# Designing a minibinder for bacterial spermidine synthase

The target is bacterial spermidine synthase: MQPWKTLEAVDTDEGKLELRQRGDSQFLIVIDGRVLMTSAERRSEEALSTLALAKLANRSPRVLIGGLGMGYTLRAALDVLPKTASVVVAELTPAVAAWCKGPLATLTNDAASDPRVTIVIDDVSKVIGRAKGEYDAILIDLYEGPNPQTQDKDDPFYGRTALARTHAALVKNGVFSVWSEDADDTFAKRFATAGFEVSTHRLGSSRRHFVYLGVKS

The starting binder is: SHEKRKKAMELLDELNELVRAYFDSEEIKNVILESYVVLLKFELTDADYKRLGEELKEAREKVKNAPSTDEGKRAVMAQIAKFAKVVQ

Every structure and outcome here is a computed prediction, and none has been measured.

## 1. K29R, L44V and D70P

Suppose the starting binder carries K29R, L44V and D70P. Does it become a poorer binder?

Prediction: No, a better one. None of these positions touches the target steadily beforehand. Binder R29 now sits near the like-charged target R20, and binder R5 settles against target R207, but contacts do not clearly explain the gain. This candidate becomes the reference, the best design so far and the base for further edits.

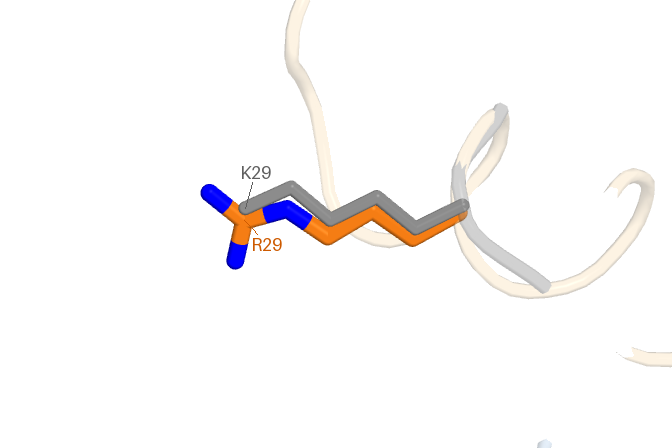
K29R, with the old side chain gray and the new one orange; target residues, blue in close-ups, are too distant to appear here. Throughout, dashed lines are the polar contacts of just the one model drawn; a bond that most other predictions lack is treated as absent in the text.

## 2. I32N, E34H and V37L

Would I32N, E34H and V37L tighten or loosen the grip?

Prediction: Loosen it greatly, leaving no reliable pose. In the reference's second helix, E34 forms a salt bridge with target R22 and a hydrogen bond with target W4, while V37 rests on target L28 and I32 grazes target G33. Losing the glutamate's charge is a plausible cause, though not an isolated one. The reference stays.

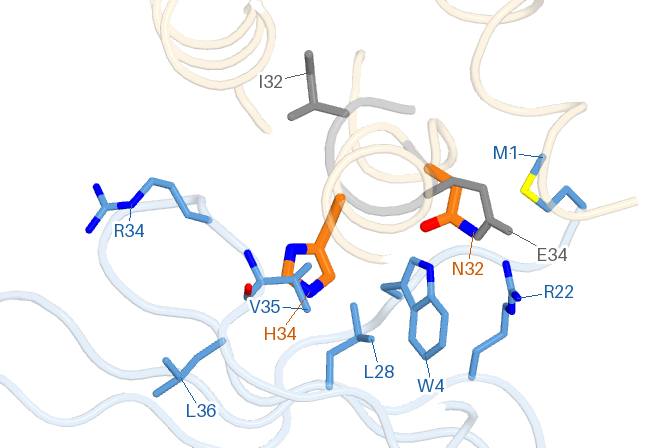
E34H and I32N overlaid on the reference pose, near target W4, R22 and R34.

## 3. H2K, E3H and R5Q

Is there any binding benefit from H2K, E3H and R5Q?

Prediction: No benefit, no harm. In the binder's first helix, Q5 loses arginine's salt bridge to target E181, but K2 hydrogen-bonds to the backbone of target E181 and R208, and K6 pairs with target E144. Position 3 remains marginal. Gains may offset losses, and the edits are not kept.

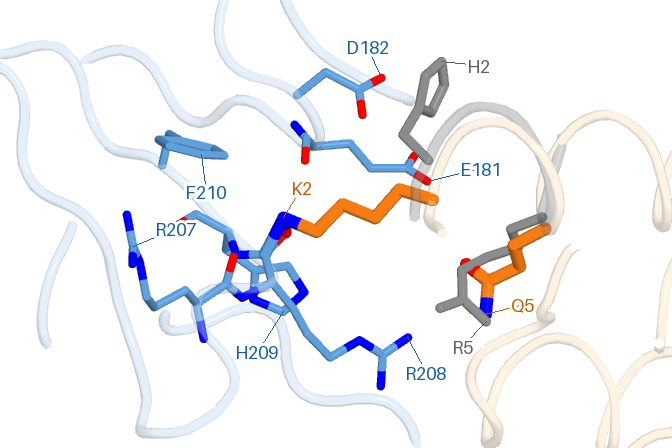
H2K and R5Q near target E181, D182 and R208, with the old binder overlaid on the new pose.

## 4. E3R, E26Q and Y36L

Are E3R, E26Q and Y36L any cause for worry?

Prediction: Yes, binding worsens sharply, and no trustworthy pose emerges. Binder E3 only brushes target Q149, but E26 forms a salt bridge with target R20, and Y36 lies against target R34 and V35. Removing both a charge and an aromatic ring probably undermines the second helix's hold. The reference stands.

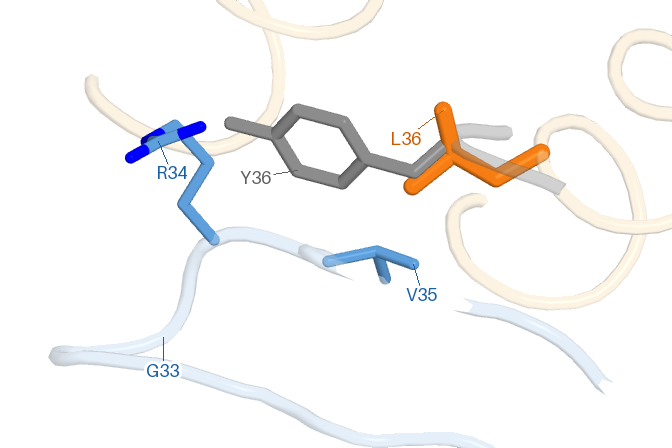
Y36L beside target G33, R34 and V35.

## 5. D13L and Y36F

If the binder carries D13L and Y36F, does binding get stronger?

Prediction: No, it weakens instead. Both positions still touch target R34, and F36 also retains target V35. The lost carboxylate and hydroxyl may suit that arginine better than purely nonpolar groups do, but the contacts leave the cause open. Neither edit is kept.

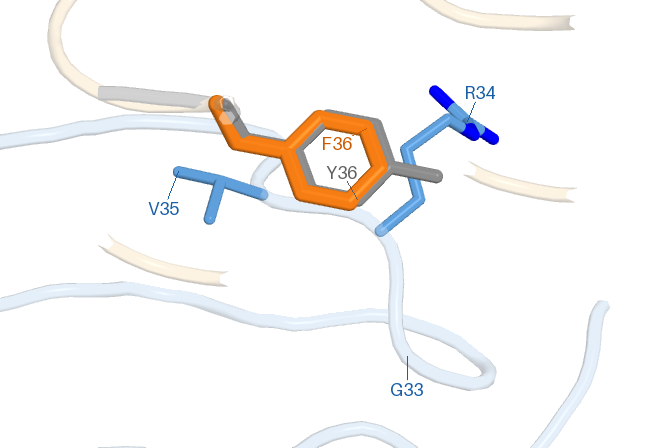
Y36F beside target G33, R34 and V35.

## 6. N16R and K41Q

Suppose N16R and K41Q are present. Is this a poorer binder?

Prediction: No, a better one. Binder N16 hydrogen-bonds to the backbone of target G33, whereas R16 bonds to that of target D32 and lies along G33 and the like-charged R34. Binder R20 gains a salt bridge to target D32, while loop residue Q41 only skims the surface. A closer fit around target D32 may explain the gain. This candidate becomes the reference.

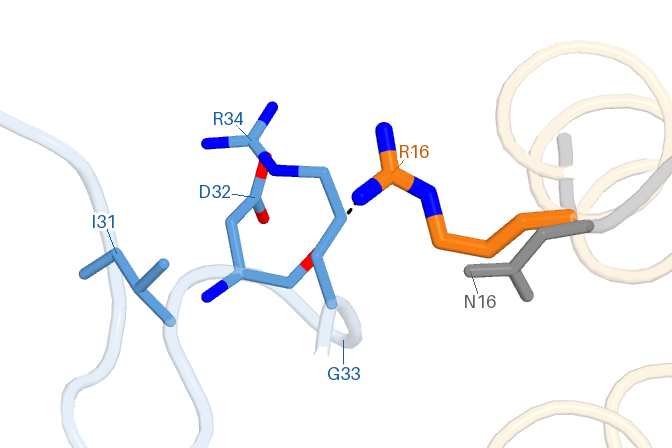
N16R beside target D32, G33 and R34.

## 7. R5H and Q41K

Would R5H and Q41K tighten or loosen the grip?

Prediction: Neither, likely. Binder position 5 gives up its salt bridge to target E181 but also escapes the like charge of target R207, which may even things out. Binder position 41 makes little contact either way. The reference is unchanged.

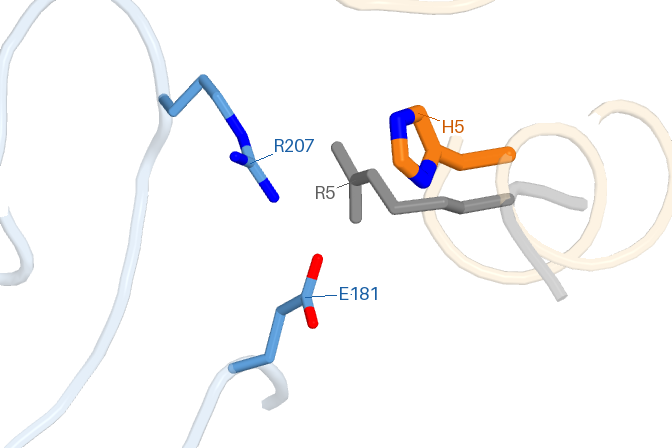
R5H near target E181 and R207.

## 8. H2N, R16N and Y36F

Does binding benefit from H2N, R16N and Y36F?

Prediction: No, together they are a liability. Binder N2 loses histidine's packing against target E144 and N147, and N16 no longer reaches target R34. Binder F36 keeps the ring's contacts, although Y36F also appears in losing candidate 5. No single edit can be blamed, and none is kept.

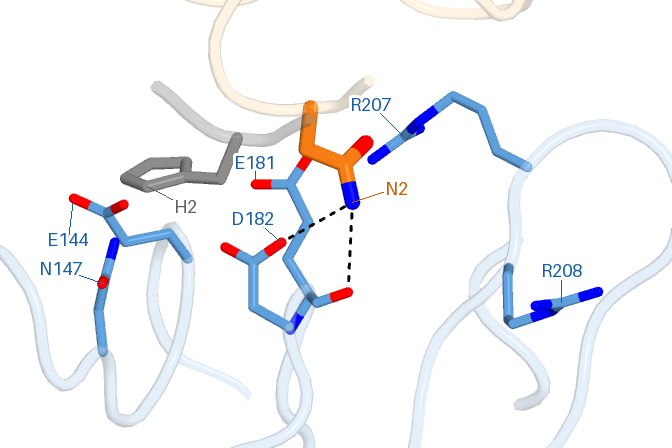
H2N among target E144, N147, E181 and D182.

## 9. R5L, N30W and V37N

Should R5L, N30W and V37N raise concern about binding?

Prediction: Yes, it becomes far worse, with no dependable pose. Binder N30 fits against target P3 and hydrogen-bonds to the backbone of target W4, where tryptophan may be too bulky. V37N puts a polar group beside the nonpolar target L28. R5L seems less suspect, given candidates 3 and 7. The reference holds.

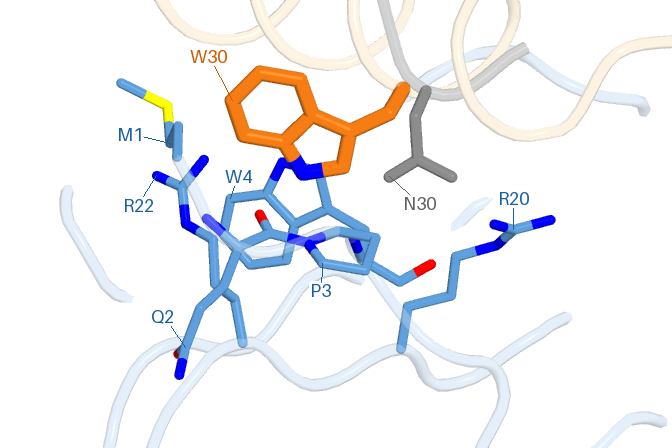
N30W overlaid on the reference pose, near target P3 and W4.

## 10. R16E and F42L

With R16E and F42L, would binding get stronger?

Prediction: No, it would weaken greatly. Binder E16 loses the hydrogen bond to the backbone of target D32, and binder R20 loses its salt bridge to that residue. Repulsion between the two acids is a reasonable inference, although F42L, which brings faint contact with target R207, may contribute. Both edits are dropped.

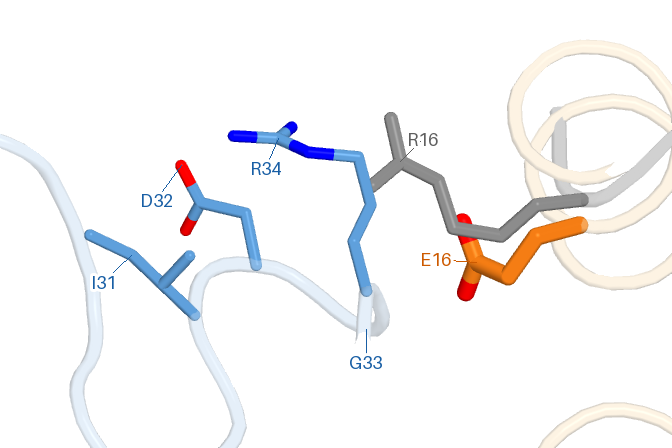
R16E beside target D32, G33 and R34.

## 11. H2F, R20K and L33S

Suppose the binder has H2F, R20K and L33S. Does it bind more poorly?

Prediction: Yes, far more poorly. Binder L33 nestles among target W4, R20, V30 and V35, and serine trades that packing for a hydrogen bond to target R20. Binder K20 lets go of target D32, F2 loses a hydrogen bond to target E181, and E26 loses its salt bridge. Uncovering the largely nonpolar patch probably matters. The reference remains.

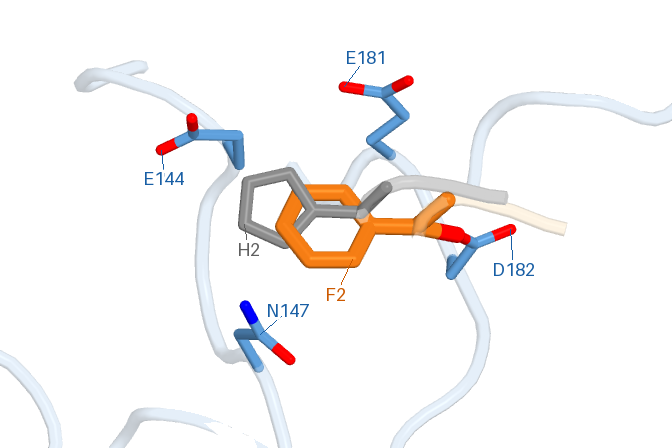
H2F among target E144, N147, E181 and D182.

## 12. L33Y, Y36F and S68T

Do L33Y, Y36F and S68T tighten or loosen the hold?

Prediction: They loosen it severely, and the binder cannot be placed with confidence. Tyrosine may crowd leucine's site between target W4 and V35, while Y36F removes a hydroxyl nearby. Binder S68 has no steady contact to lose. The edits are set aside.

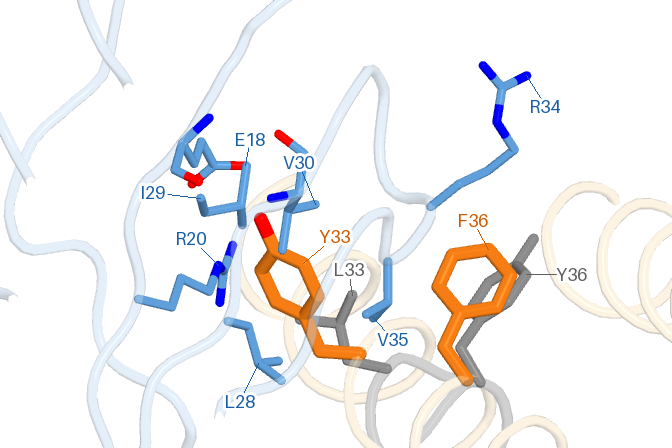
L33Y and Y36F overlaid on the reference pose, near target R20, V30, R34 and V35.

## 13. R16N, Q41K and E55L

Is anything gained from R16N, Q41K and E55L?

Prediction: Yes, binding benefits. The first two edits restore starting residues, so this candidate differs from candidate 1 only by E55L, in the third helix. Binder L55 merely brushes target M1, where glutamate has no steady contact, yet the pose shifts. Binder K41 now hydrogen-bonds through its backbone to target R208, and F42 lies against target R43, L203, G204 and H209. Binder N16 keeps the bond to the backbone of target D32. The engaged loop may explain the gain, but how leucine promotes it is unclear. This candidate becomes the reference.

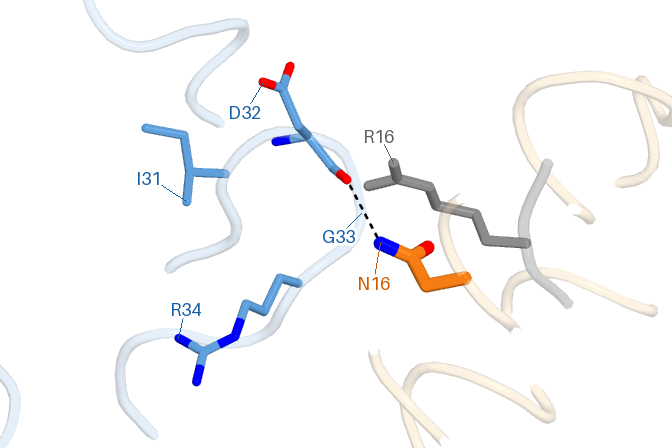
R16N beside target D32, G33 and R34.

## 14. N30V and Y36F

Is there reason to worry about N30V and Y36F?

Prediction: Yes, binding falls steeply, and no convincing pose remains. Valine's side chain cannot replace asparagine's hydrogen bond to the backbone of target W4, and its branching suits helices poorly. Y36F, beside target R34, may add to the cost. The reference is retained.

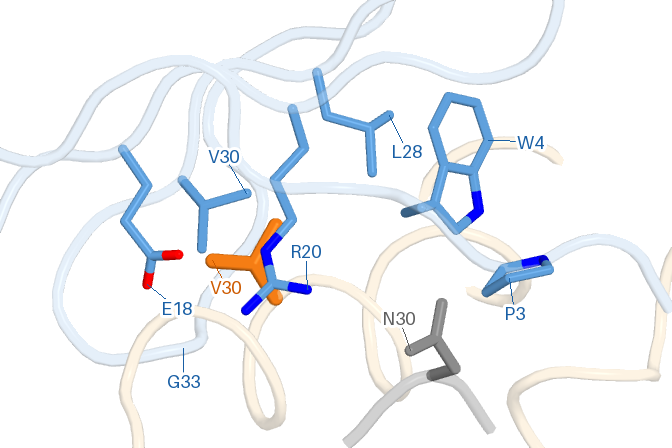
N30V overlaid on the reference pose, near target P3 and W4.

## 15. H2N, L33Y and F42E

If the binder carries H2N, L33Y and F42E, is binding stronger?

Prediction: No, it is much weaker. Binder E42 keeps backbone bonds to target E41 and H209 but loses the ring's packing against target R43, L203 and G204. Binder N2 loses the hydrogen bond to target D182. Binder Y33 retains leucine's neighbours, though V37 leaves target L28. Any of these losses could contribute, and the edits are not kept.

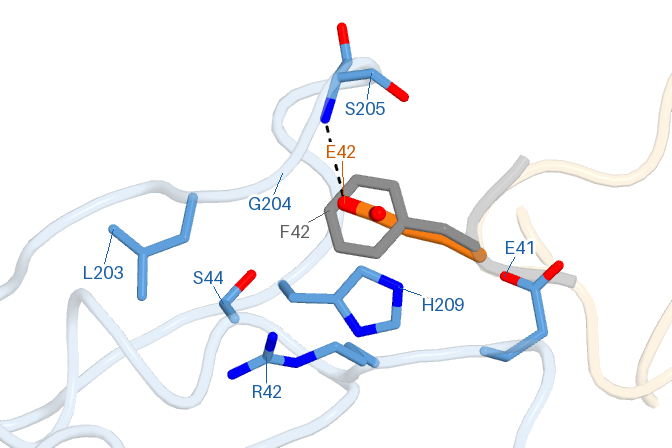
F42E near target E41, L203, G204 and H209.

## What this target wants

Candidate 13 is the overall best, with a confidently modelled interface and far better predicted binding than the start. It carries K29R, L44V, E55L and D70P: SHEKRKKAMELLDELNELVRAYFDSEEIRNVILESYVVLLKFEVTDADYKRLGELLKEAREKVKNAPSTPEGKRAVMAQIAKFAKVVQ

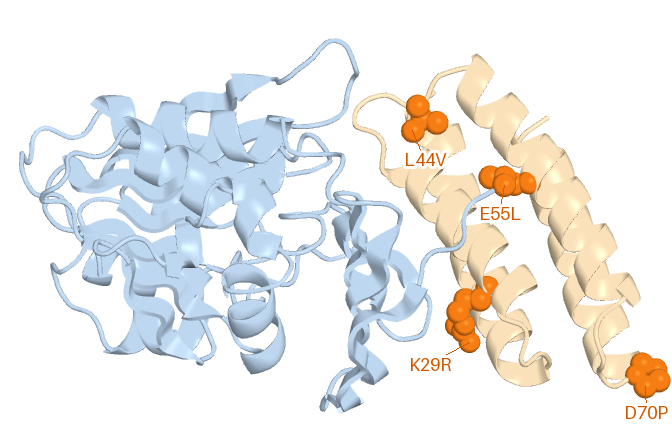
The final complex, with the target pale blue, the binder pale orange and side chains that differ from the start as orange spheres.

The predictions favor a second helix with aliphatic L33 and V37 on the target's nonpolar patch around L28, and Y36 against target R34 and V35. Around them, the binder's acidic E26 and E34 pair with target R20 and R22, and its N30 amide bonds to the backbone of target W4.

They also favor binder R20, with asparagine or arginine at position 16, facing target D32, and aromatic F42 near target L203 and H209. Leucine at binder position 55 helps despite scant contact, while positions 3 and 5 appear tolerant in the earlier pose.

The predictions disfavor acids at binder positions 16 and 42, serine or tyrosine at 33, nonpolar replacements at 30, and loss of the charges at 26 and 34 or the tyrosine at 36. Each of these warnings is inferred from edits made in combination.